The starting design was an 81-residue minibinder that sat against a DUF960 domain-containing protein from Eubacteriales, pairing one strand with a target strand and laying two helices across the adjacent surface.

Target sequence: MFDKERYITRGIMEQINPLIYLILWEMLDEKDVEEKDYLQVFDLKISEEEEGLQEIIHTQEKYNNSMKFYTNFGVNAKVYVIDTGESETMFLEGEL

Starting design: QEVTPEEVQELLEEVMEFQAEVANRFNGEDADGDEFRVFKSERFREVLRELIKLMQAEANGDNPSIESLERVREKFREFLQ

Binder Asp34, Phe36 and Val38 made backbone hydrogen bonds with target Arg10, Ile8 and Arg6. The binder's first two helices covered target Leu19, Leu22, Ile23 and Phe69, while its Arg45 and Arg49 formed salt bridges nearby. All structures and binding effects here are model predictions, and experiments might show otherwise.

## Mutant 1

D34N+F36I+M55W altered the binder's strand, where Asp34 paired with target Arg10 and Phe36 lay against target Thr9, Arg10 and Met13, and its second helix, where Met55 touched target Leu19 and Phe69. In silico, affinity fell far below that of the starting design. No reliable pose emerged, so contacts could not explain the loss.

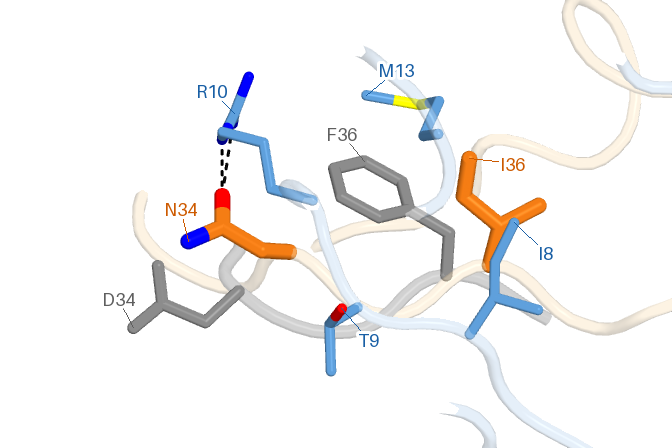
F36I and D34N are shown beside target Ile8, Thr9, Arg10 and Met13, with old side chains gray, new ones orange and target residues blue. The close-ups each come from a single predicted structure, whose polar contacts are dashed; only those that persist from model to model count as bonds in the text.

## Mutant 2

Q9D+M16A+R37K replaced first-helix Gln9, which had no steady partner; Met16, which touched target Pro18 and Leu19; and strand residue Arg37, which engaged target Glu5 and Tyr7. The combination was a predicted gain for binding and became the parent sequence. Asp9 grazed target Asn72, Ala16 retained Pro18, and Lys37 kept the Glu5 salt bridge. Binder Gln19 gained a hydrogen bond to target Tyr21, perhaps because the smaller alanine let the helix settle differently.

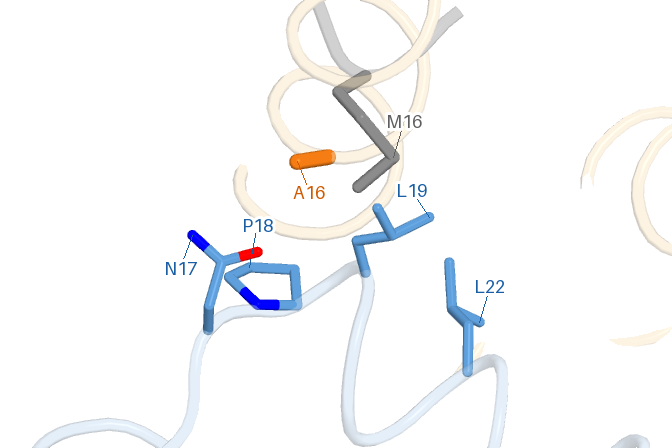
M16A is shown with target Asn17, Pro18, Leu19 and Leu22.

## Mutant 3

Q19W+K37F+K40Y put aromatics in place of Gln19, which touched target Pro18, Tyr21 and Leu22, and of Lys37 and loop residue Lys40, which formed salt bridges with target Glu5 and Glu88. The computed verdict was a large loss of binding. Trp19 kept its partners, Phe37 lay against target Glu5 and Tyr7, and Tyr40 turned to target Leu22 and Glu26. These contacts may have been poor compensation for both salt bridges.

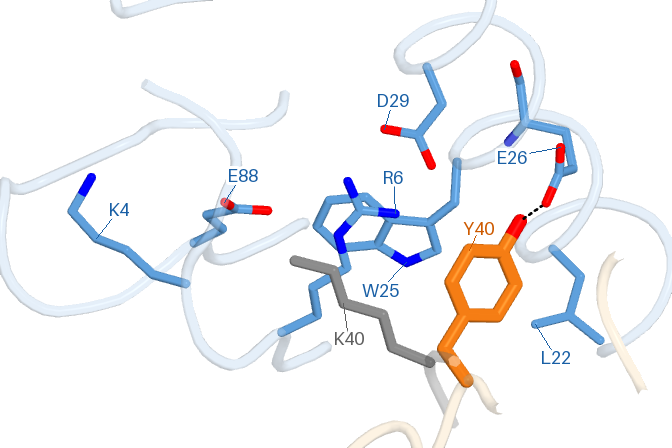
K40Y is shown with target residues including Lys4, Arg6, Leu22, Glu26 and Glu88.

## Mutant 4

K40G+F44L+M55R changed Lys40, which reached target Lys4, Arg6 and Glu88, and second-helix Phe44 and Met55, which together covered target Leu19, Leu22, Ile23 and Phe69. Once these edits were introduced, the modelled interaction weakened. Gly40 and Leu44 had no steady partners, and Arg55 met target Met67 and Lys68 in a shifted pose. Giving up several anchors together probably let the binder slide.

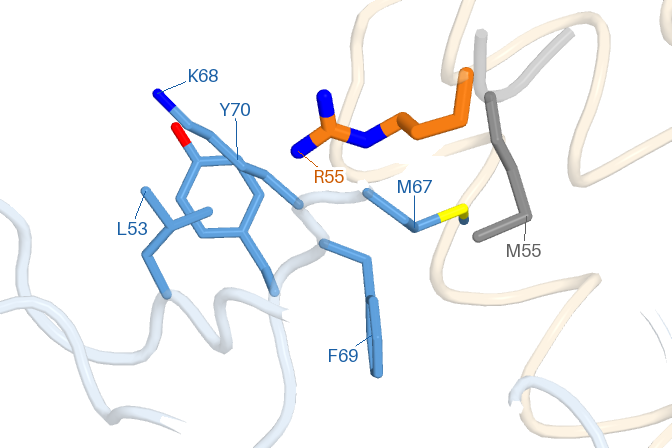
M55R is shown near target Met67, Lys68 and Phe69, with the old binder laid onto the new pose.

## Mutant 5

A16P+R49E+I52L replaced Ala16, next to target Pro18; second-helix Arg49, salt-bridged to target Glu26; and Ile52, against target Ile23, Glu26 and Met67. Predicted affinity declined sharply relative to the parent sequence. Leu52 preserved its contacts, but Pro16 lost touch and Glu49 brought a negative charge close to target Glu26. Charge repulsion and proline's disruption of a helix were both plausible causes.

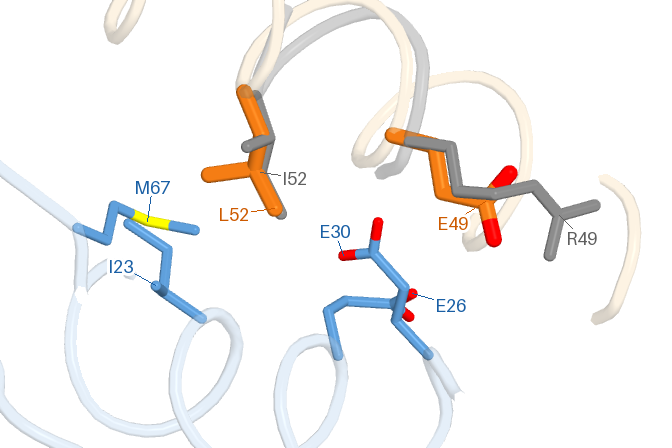
I52L and R49E are shown with target Ile23, Glu26, Glu30 and Met67.

## Mutant 6

Q19G+R45L exchanged Gln19, hydrogen-bonded to target Tyr21, and second-helix Arg45, salt-bridged to target Glu26 and Asp29. The pair was a computed loss for binding. Gly19 only brushed target Pro18, and Leu45 scarcely reached Glu26. Neither replacement could supply the original polar interactions, which probably mattered.

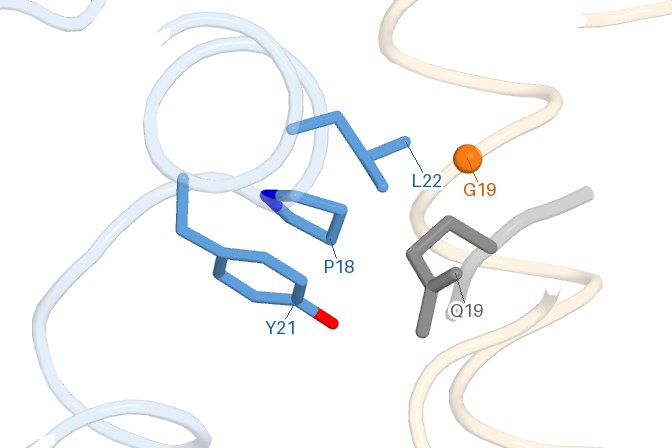
Q19G is shown with target Pro18, Tyr21 and Leu22.

## Mutant 7

F36M+E58N changed Phe36, whose ring spanned target Ile8, Thr9, Arg10 and Met13, and second-helix Glu58, which rested on target Tyr70. The binding prediction was a loss. Met36 held the backbone pairing but packed against Met13 alone, and Asn58 hardly met Tyr70. A flexible chain may have covered the target strand less well than the flat ring.

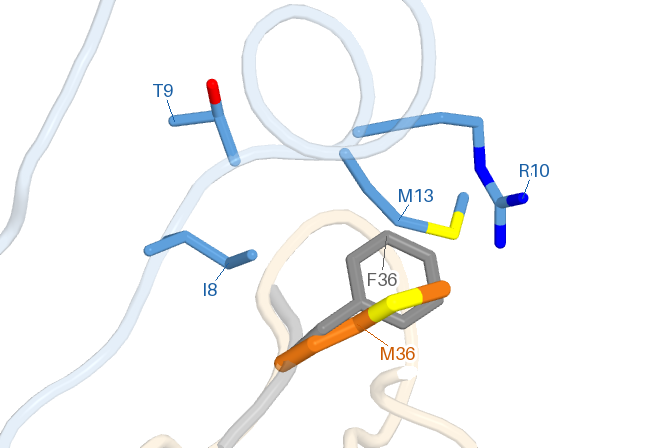
F36M is shown with target Ile8, Thr9, Arg10 and Met13.

## Mutant 8

L12A+E35V replaced first-helix Leu12, which lay on target Leu19, and strand residue Glu35, which lay on target Tyr7. With these edits the modelled interaction strengthened, and the mutant became the parent sequence. Ala12 only skimmed Leu19, Val35 retained Tyr7, and binder Gly33 and Asp34 lost backbone hydrogen bonds to target Arg10. Valine favors strands and offers a nonpolar face to an aromatic ring, a possible explanation, although neither edit was tested alone.

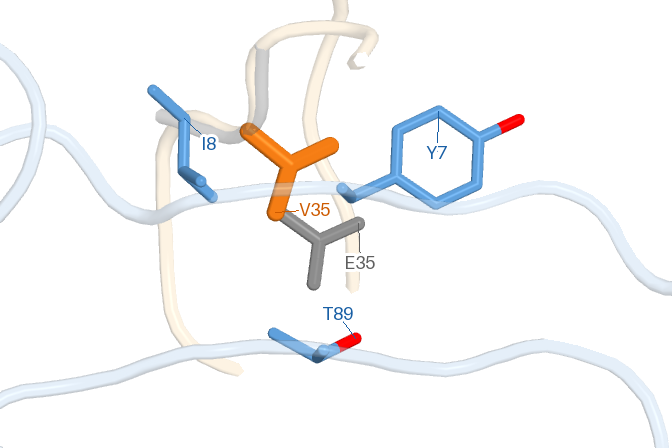
E35V is shown with target Tyr7, Ile8 and Thr89.

## Mutant 9

V38I+M55K altered loop residue Val38, nestled among target Arg6, Tyr7, Ile8, Tyr21 and Trp25, and Met55, against target Leu19 and Phe69. In silico, affinity declined relative to the new parent sequence. Both replacements kept those partners, and Lys55 added a hydrogen bond to the backbone of target Tyr70. The contacts gave no clear explanation, though isoleucine may have crowded a snug site.

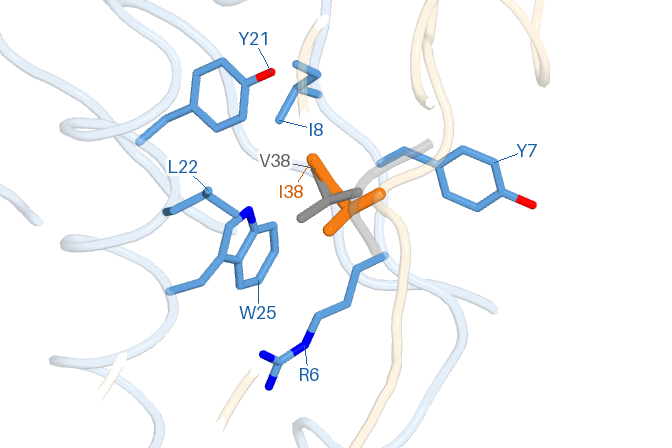
V38I is shown among target Arg6, Tyr7, Ile8, Tyr21, Leu22 and Trp25.

## Mutant 10

Q19M+F36Y+E74A changed Gln19, bonded to target Tyr21; Phe36, on the target strand; and third-helix Glu74, which had no steady target contact. The set was a predicted loss for binding. Met19 lost Tyr21, while Tyr36 gained a hydrogen bond to target Arg10 but stopped packing against Ile8. Either change seemed a likelier cause than Ala74, which remained out of contact.

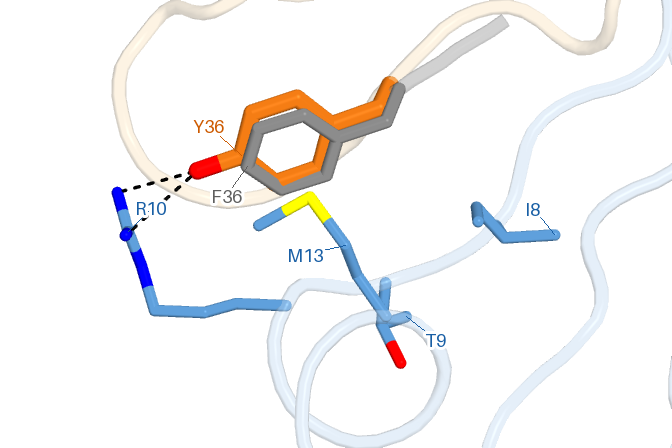
F36Y is shown with target Ile8, Thr9, Arg10 and Met13.

## Mutant 11

D34E+L51N+E58A replaced Asp34, now salt-bridged to target Arg10, and second-helix Leu51 and Glu58, which grazed target Leu19 and Tyr70, respectively. The computed result for binding was a severe loss. Glu34 traded the salt bridge for a backbone hydrogen bond, Ala58 still grazed Tyr70, and Asn51 lost contact. Binder Gln19 also left target Tyr21 and Leu22, so a polar asparagine may have unsettled the binder's own helix packing.

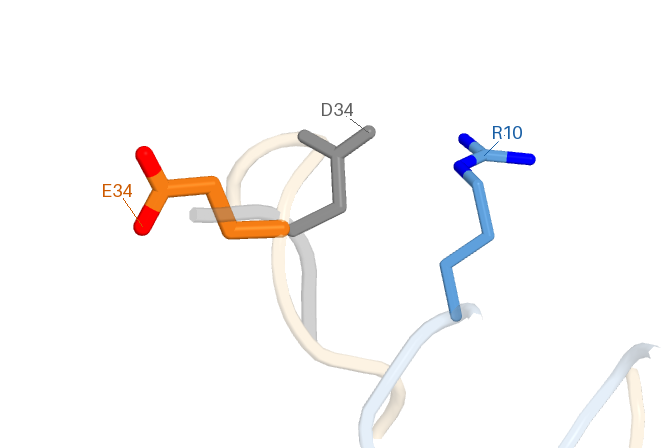
D34E is shown beside target Arg10.

## Mutant 12

A16I+V38R+E58D changed Ala16, against target Pro18 and Leu19; Val38, paired with target Arg6 and set against Tyr21 and Trp25; and Glu58, near target Tyr70. Once the edits were made, the predicted interaction weakened greatly. Ile16 moved to target Phe73 and Asp58 remained marginal, while Arg38 lost both packing and backbone pairing. A long, charged side chain was probably ill suited to valine's largely nonpolar site.

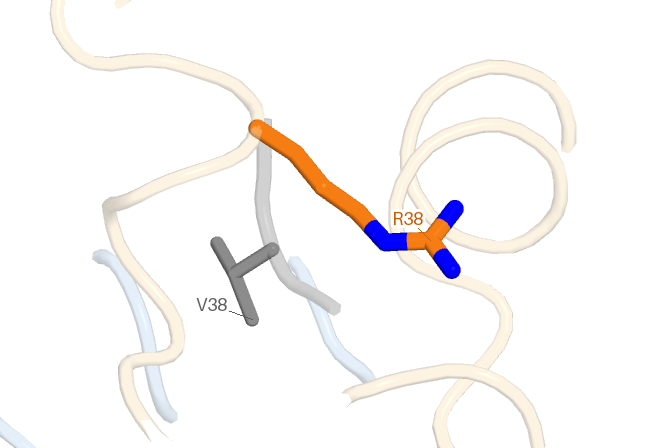
V38R is shown with the old binder laid onto the new pose and no target residue close enough to draw.

## Mutant 13

D32N+V38I altered loop residue Asp32, which touched target Leu96, and Val38, between the target's strand and helix. Computed affinity dropped below that of the parent sequence. Asn32 lost its contact, and Ile38 kept the backbone pairing but no longer touched target Tyr7. This second decline with isoleucine suggested a site sized for valine, although the edit was never isolated.

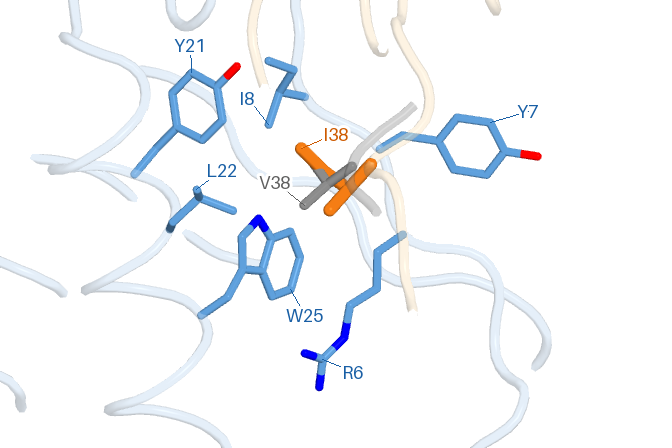
V38I is shown with target Arg6, Tyr7, Ile8, Tyr21, Leu22 and Trp25.

## Mutant 14

M55K+E58I replaced Met55, on target Leu19 and Phe69, and Glu58, at the edge of target Tyr70. The pair was roughly binding-neutral in the model, and the parent sequence was retained. Lys55 kept both partners and hydrogen-bonded to the Tyr70 backbone, while Ile58 packed against Tyr70. Lysine's hydrocarbon stem apparently could stand in for methionine, making V38I the likelier liability in mutant 9, unless Ile58 offset a cost here.

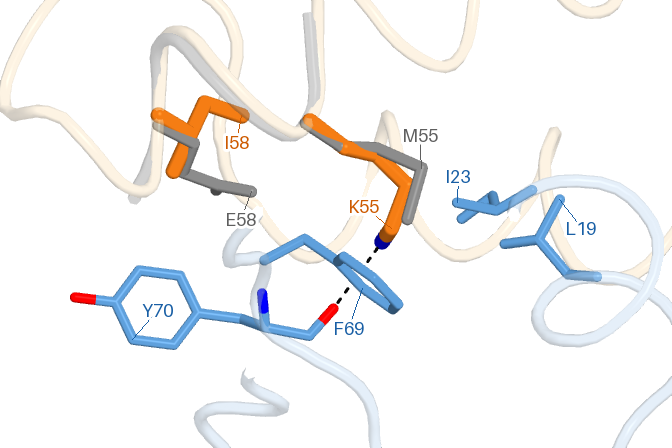
M55K and E58I are shown with target Leu19, Ile23, Phe69 and Tyr70.

## Mutant 15

A12V+K40R+E58H changed Ala12 and Glu58, in light contact with target Leu19 and Tyr70, and Lys40, which bonded to the backbone of target Lys4 and lay against Arg6. The binding prediction was essentially no change, and the edits were not kept. Val12 and His58 packed more fully, and Arg40 added contact with target Asp3 and a salt bridge to Asp29. These additions brought no evident benefit, perhaps because they lay at the interface's rim.

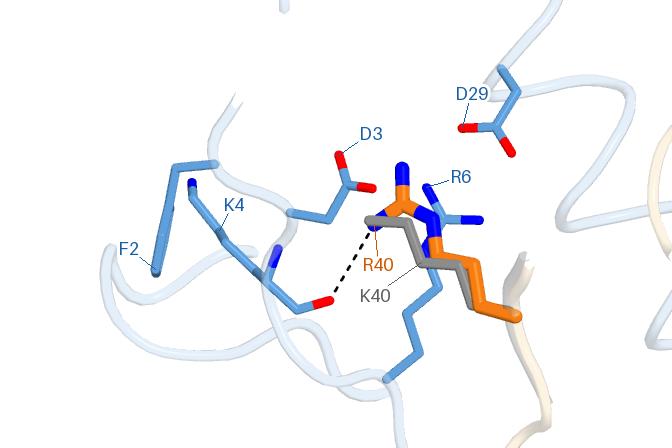
K40R is shown with target Phe2, Asp3, Lys4, Arg6 and Asp29.

## Mutant 16

A12M+F44H+N60Y replaced Phe44, which covered target Leu22, and Ala12 and second-helix Asn60, which brushed target Leu19 and Lys68. With these edits in place, the modelled interaction weakened markedly. His44 and Tyr60 found no steady partners, and the pose shifted, carrying binder Met12 and Gln19 to target Tyr70. Mutant 4 had also shifted on losing Phe44, suggesting that this nonpolar ring helped seat the binder.

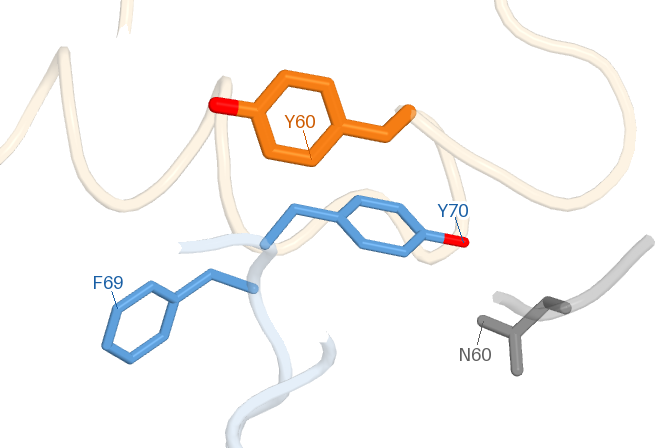
N60Y is shown near target Phe69 and Tyr70, with the old binder laid onto the new pose.

## What the predictions favored

The best design overall was mutant 8, which carried Q9D+L12A+M16A+E35V+R37K and was predicted to bind better than the starting design, with a confidently modelled interface.

Final sequence: QEVTPEEVDELAEEVAEFQAEVANRFNGEDADGDVFKVFKSERFREVLRELIKLMQAEANGDNPSIESLERVREKFREFLQ

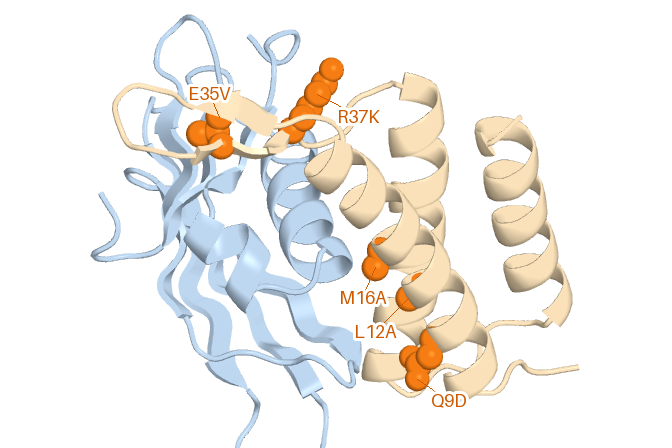
The final complex is shown with the target pale blue, the binder pale orange and side chains that differ from the start as orange spheres.

Because every mutant combined edits, preferences at single positions remained inferences. Along the target's strand, the predictions favored backbone pairing through binder Phe36 and Val38, with a flat ring at the first and a compact nonpolar side chain at the second. Beside them, binder Val35 covered target Tyr7, while Asp34 and Lys37 complemented the charges of target Arg10 and Glu5.

Against the target's helix, they favored a small residue at binder position 16, alanine or valine at 12, and a glutamine at 19 to hydrogen-bond with target Tyr21. Nonpolar binder Phe44, Leu48 and Ile52 covered target Leu22 and Ile23, and positive Arg45 and Arg49 met the target's acidic Glu26, Asp29 and Glu30. Binder position 55 suited a long, flexible chain over target Leu19 and Phe69: methionine or, alongside Ile58, lysine.

The predictions disfavored mutants that enlarged binder Val38, replaced Phe36, Phe44 or Gln19, removed the positive charge at 37, 40, 45 or 49, or put proline at 16 or asparagine at 51. Added contacts alone were no assurance of better predicted binding.